User: What is the starting design, and how does it sit on its target?

Expert: It is a 66-residue minibinder against H/ACA ribonucleoprotein complex subunit GAR1 from Methanohalophilus.

Target: MKRLGTVSSIDGQGKLVIRAAEGLTSGSLKDLPRIGSVVMDQKVKRIGKVSSVIGPVSSPYVVVKVAKSVSFSELKACVNQKLYVK

Starting binder: QELPEDKRSDLYLVLKEMIREGKEEESFEFALDEEIKKYLPNKLRMEVEGVEFEISSNGMRIVKRN

The predicted pose of the binder on its target:
Amino acid sequence: MKRLGTVSSIDGQGKLVIRAAEGLTSGSLKDLPRIGSVVMDQKVKRIGKVSSVIGPVSSPYVVVKVAKSVSFSELKACVNQKLYVK
Amino acid sequence: QELPEDKRSDLYLVLKEMIREGKEEESFEFALDEEIKKYLPNKLRMEVEGVEFEISSNGMRIVKRN
């Protein structure tokens, strides 16, 4: 399980904006997570899938499309929490 | 050709977060995934939180602050 980054914000349409872990971009954009990668919390609960990787090359963001099984309350609890990819 | 709405929404969310975190600069090299890049041979303009951005496959710049 690989660190993806820290949840920076959520939106009302089931998306998370994540600050990518700094180690992911220190050498190459090729180390960024692939679109469609499964995203999990530290308890290995599936949160959703990577939708996009966007932003400054030095500090990109990852947008996650949240699984329908995750409630809005659970999404709000993710803010400032670390997420992971398989 | 137009950027799919789902991808435009993703881009909007990132730009908004960048403003909130104070990361917007006059211009900088911008990482974009391949699904967005294929719609950017033409320049894309977006207004987010009073800031107008111009985005291309080469990068991003601020066009106007309101």

All structures and binding effects here are computed, not observed. The binder's first helix lies across the target's sheet, with Asp6, Lys7 and Asp10 meeting the target's Lys15, Ser51 and Ser52. A binder strand containing Phe30 runs alongside the target's Ile54, Gly55 and Pro56.

User: Does swapping Asp6 to Tyr, Asp10 to Ile and Phe30 to Val tighten binding?

Expert: No, predicted binding is far weaker. Both salt bridges to the target's Lys15 disappear, as do hydrogen bonds to its Ser51 and Ser52, and Val30 covers less surface. No single swap can be blamed.

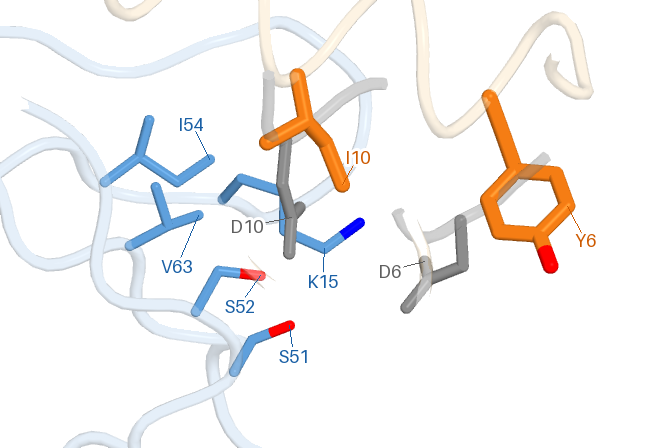
Asp6 to Tyr and Asp10 to Ile near the target's Lys15, Ser51 and Ser52, with old side chains gray, new ones orange and target residues blue. Dashes in these pictures mark polar contacts in a single prediction; the text follows the consensus of the predictions, so the two can differ.

User: How does Ala31 to Leu affect recognition?

Expert: Predicted recognition improves. This strand position keeps its backbone hydrogen bond to the target's Gly55, while the longer side chain reaches beyond Val57 to the target's Leu32 and Pro60. The added hydrophobic contact probably helps. This becomes the best design so far.

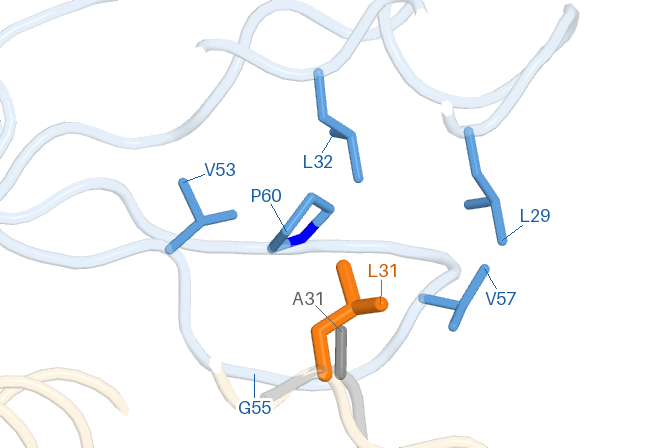
Ala31 to Leu beside the target's Leu32, Val57 and Pro60.

User: Do Asp10 to Ile, Glu21 to Ile and Ser27 to Phe together gain or lose affinity?

Expert: They lose a great deal of predicted affinity. The binder shifts, giving up salt bridges to the target's Lys15 and Arg19. Ile21 finds the target's Val17 and Tyr61, but neither Ile10 nor Phe27 settles against anything.

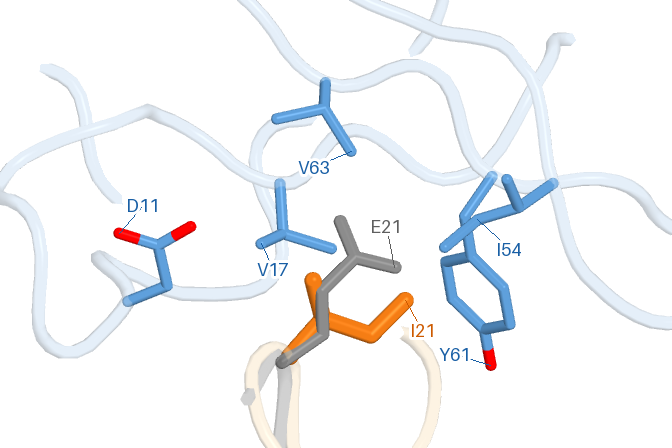
Glu21 to Ile near the target's Val17 and Tyr61, with the old binder overlaid on the new pose.

User: Is Leu13 to Ile worth pursuing?

Expert: No, it is predicted to bind worse. Ile13 retains the target's Asp11 and Lys15 and adds Val17 and Val63, so the contacts don't explain the loss. Isoleucine's branching near the backbone may suit this helix less.

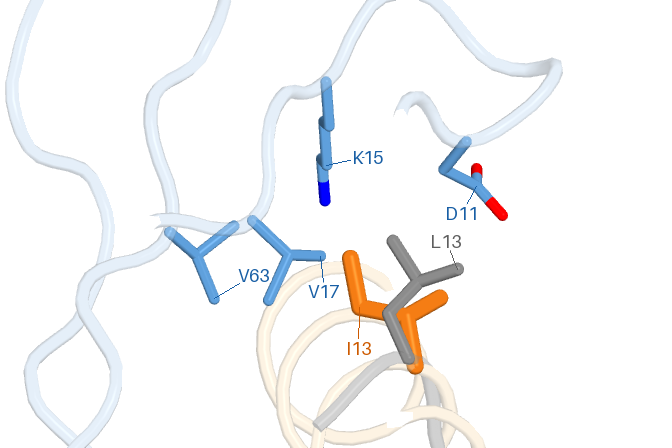
Leu13 to Ile among the target's Asp11, Lys15, Val17 and Val63.

User: Would a mutant with Lys23 to Glu, Phe28 to Gln and Glu29 to Pro outcompete the best design so far?

Expert: Yes, the predictions suggest so. Lys23 only grazed the target, whereas Glu23 hydrogen-bonds to its Ser59 and Tyr61 and should suit the nearby positive Arg19. Gln28 rests on the target's Pro56, and Pro29 preserves the backbone bond to its Val57, perhaps stiffening the loop. The swaps share the credit, and all carry forward.

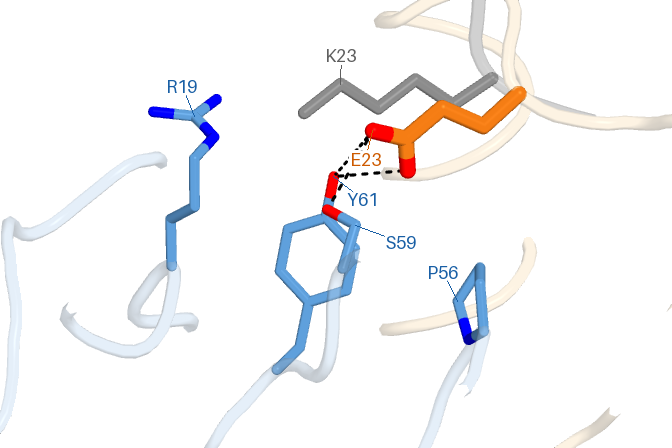
Lys23 to Glu near the target's Arg19, Ser59 and Tyr61.

User: Does Glu26 to Phe bind more tightly?

Expert: No, modelled binding is much weaker. Glu26 had no steady partner and Phe26 reaches the target's Pro56, but the binder's Asp33 loses its bonds to the target's Val53 backbone. The new contact may come at the cost of fit elsewhere.

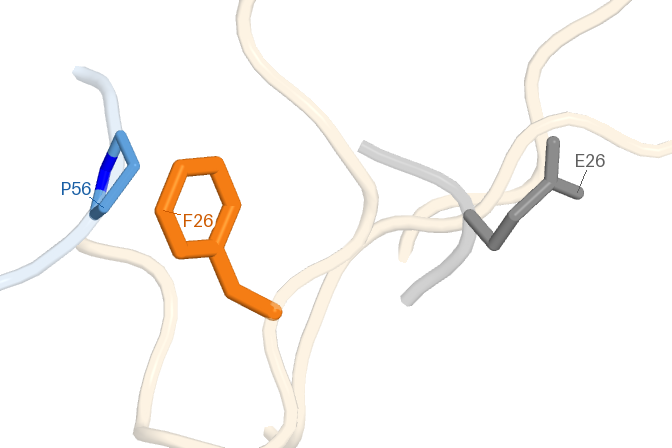
Glu26 to Phe by the target's Pro56, with the old binder overlaid on the new pose.

User: What does Asp33 to Met do to recognition?

Expert: Predicted recognition suffers. Methionine still lies against the target's Ile35 and Val53 and adds Ser52, but both hydrogen bonds to the Val53 backbone vanish. Greasy contact seems a poor substitute here.

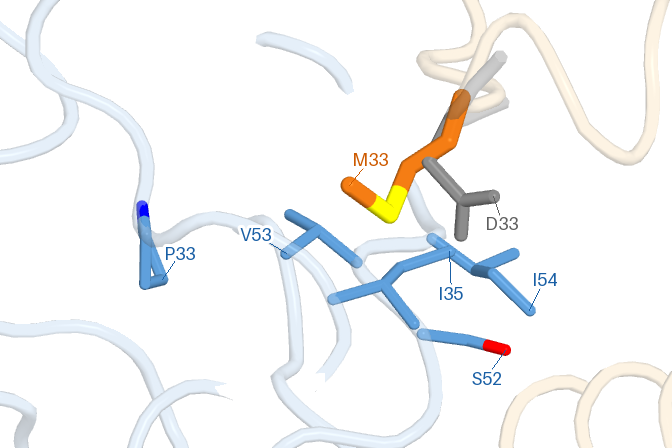
Asp33 to Met beside the target's Ile35, Ser52 and Val53.

User: Which way does affinity move with Lys7 to Thr?

Expert: Computed affinity falls sharply. Lysine reached the target's Ser51 backbone and Ser52, while threonine appears too short for either. The binder's neighbouring Asp6 also lets go of the target's Lys15, suggesting that this end of the helix loosens.

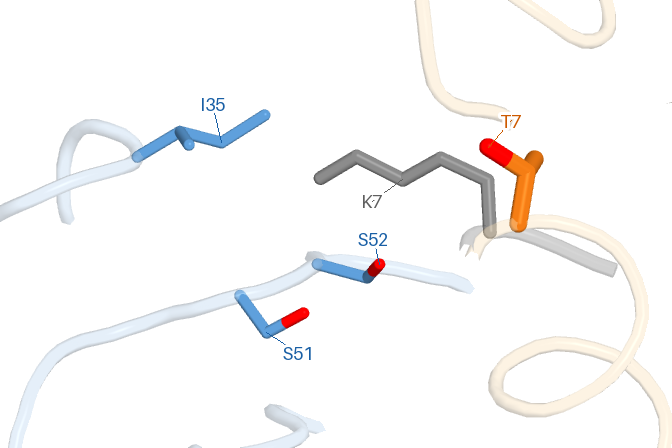
Lys7 to Thr near the target's Ser51 and Ser52.

User: Is Phe30 to Val alone worth pursuing?

Expert: No, it is expected to bind worse. The ring spanned the target's Ile54, Gly55 and Pro56, while valine touches only Gly55. Glycine has no side chain, leaving an open surface that a broad ring probably covers better.

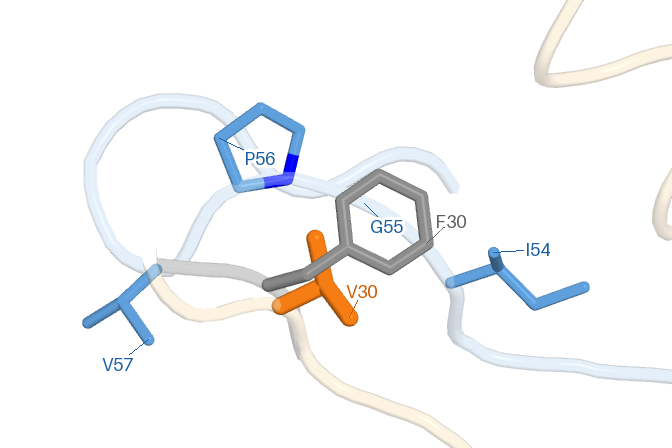
Phe30 to Val over the target's Ile54, Gly55 and Pro56.

User: Would Pro29 to Phe, Phe30 to Leu and Leu31 to Phe beat the best design so far?

Expert: No, this mutant is predicted to lose. The strand appears to slip by one residue: Phe29 takes over the target's Ile54, Gly55 and Pro56, and Leu30 inherits Leu31's role. Phenylalanine and leucine thus occupy the same sites again, but the binder's Lys7 and Glu23 lose hydrogen bonds.

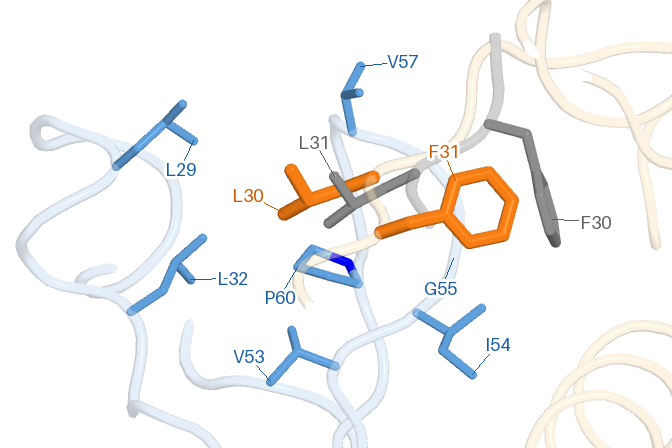
Phe30 to Leu and Leu31 to Phe near the target's Leu32, Ile54 and Gly55, with the old binder overlaid on the new pose.

User: Do Asp10 to Met, Glu23 to Gly and Phe30 to His tighten binding?

Expert: No, predicted binding is far weaker. Met10 touches the target's Lys15 and Ser51 without aspartate's salt bridge or hydrogen bonds, Gly23 abandons the target's Ser59 and Tyr61, and His30 merely brushes the surface. Any of these could contribute.

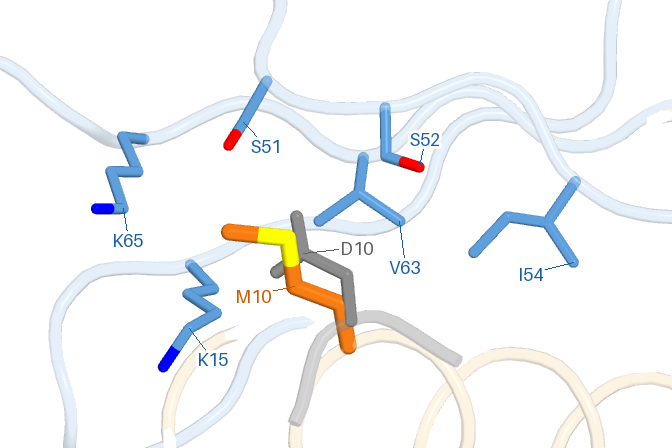
Asp10 to Met near the target's Lys15, Ser51 and Ser52.

User: How does recognition respond to Asp6 to Glu, Glu23 to Lys and Phe30 to Asn?

Expert: It suffers badly in the prediction. Glu6 moves its salt bridge from the target's Lys15 to Lys65, Lys23 drops the hydrogen bond to the target's Tyr61, and small, polar Asn30 contacts only Gly55. Their effects can't be separated.

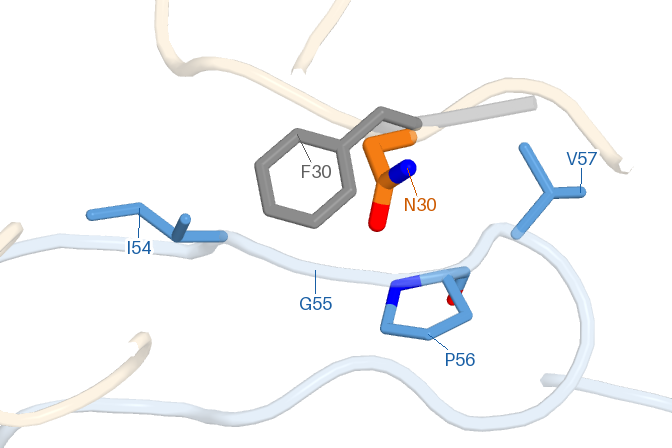
Phe30 to Asn over the target's Ile54, Gly55 and Pro56.

User: Do Val14 to Phe, Phe30 to Tyr and Leu32 to Ala gain or lose affinity?

Expert: The predicted loss is large. Phe14 adds contact with the target's Gly55, while Tyr30 leaves Ile54 and Gly55 for the target's Leu29 and Val57. Ala32, like the leucine, hardly touches. The two rings may crowd each other.

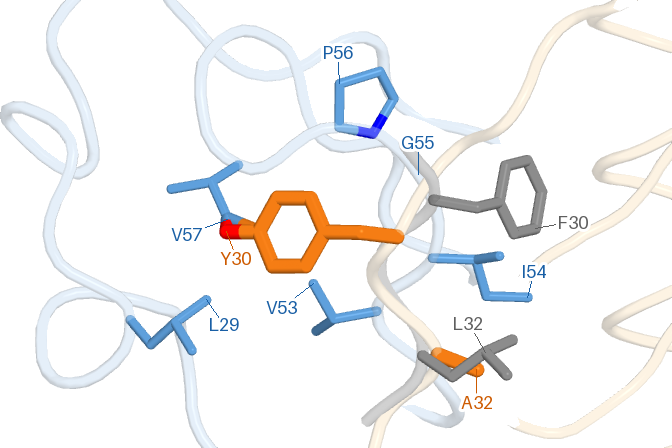
Phe30 to Tyr and Leu32 to Ala near the target's Leu29, Val53, Pro56 and Val57.

User: Is the binder's Leu32 to Val worth pursuing?

Expert: Yes, it is predicted to bind better. Both side chains only skim the target's Val53 and Ile54, so contacts offer no explanation. Valine's preference for strands might steady the binder. This is now the best design so far.

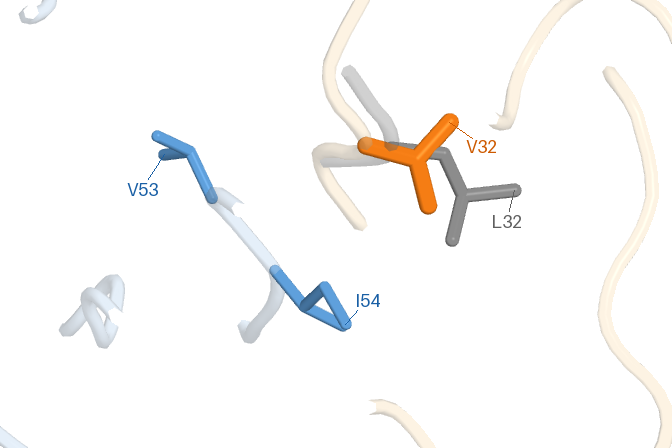
Leu32 to Val beside the target's Val53 and Ile54.

User: Would Gln28 to Tyr outcompete it?

Expert: No, it is expected to lose. Tyrosine gives up glutamine's contact with the target's Pro56, and the binder's Pro29 loses its backbone bond to the target's Val57. Like the original phenylalanine, this ring finds no steady partner.

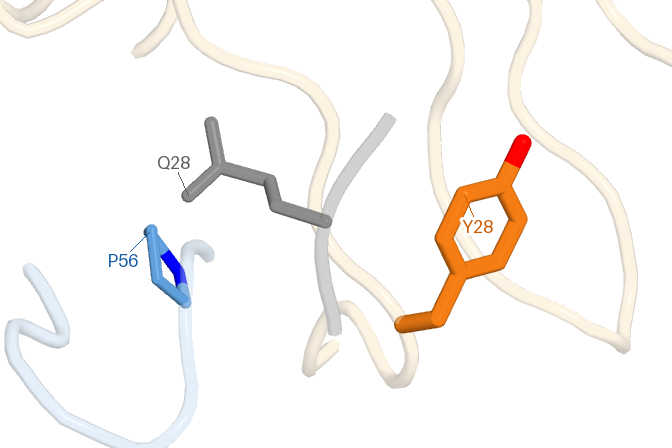
Gln28 to Tyr near the target's Pro56.

User: Does Phe30 to Tyr alone bind more tightly?

Expert: No, modelled binding is far weaker. With just one added hydroxyl, the ring leaves the target's Ile54 and only grazes Gly55, Pro56 and Val57. The site may have no room or partner for that polar group.

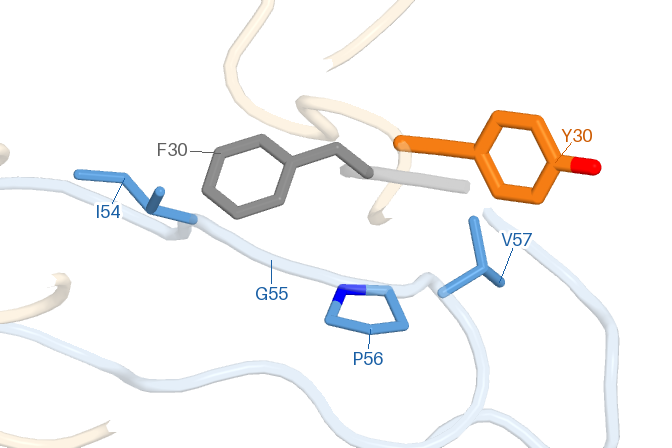
Phe30 to Tyr over the target's Ile54, Gly55, Pro56 and Val57.

User: Which design is best overall?

Expert: The one combining Lys23 to Glu, Phe28 to Gln, Glu29 to Pro, Ala31 to Leu and Leu32 to Val. Its modelled interface is confident, and it is predicted to bind far better than the start.

Final binder: QELPEDKRSDLYLVLKEMIREGEEEESQPFLVDEEIKKYLPNKLRMEVEGVEFEISSNGMRIVKRN

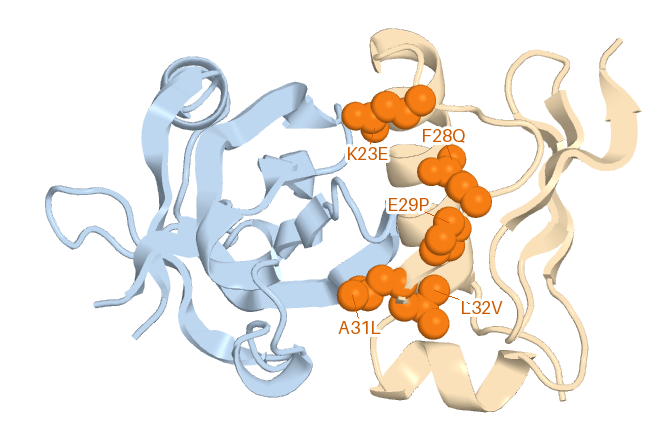
The final complex, with the target pale blue, the binder pale orange and the changed side chains as orange spheres.

User: What does this target want from a binder?

Expert: The predictions favor a hydrophobic centre with polar edges. In the centre, they favor Phe30 over the target's Ile54, Gly55 and Pro56, followed on the binder strand by Leu31 and the smaller Val32. They also favor keeping Leu13 in the helix, and backbone bonds to the target's Val53, Gly55 and Val57.

At one edge, they favor the long Lys7 reaching the target's Ser51 and Ser52, with Asp33 bonded to its Val53. Asp6 and Asp10 pair with the target's Lys15. At the other edge, Glu21 and Glu23 pair with the target's Arg19, and Glu23 also bonds to its Ser59 and Tyr61. Those four acids were only tested alongside other swaps, so their individual worth is less certain.

The predictions disfavor smaller or more polar replacements for Phe30, aromatic rings at binder positions 26 and 28, and trading hydrogen bonds or salt bridges for hydrophobic bulk.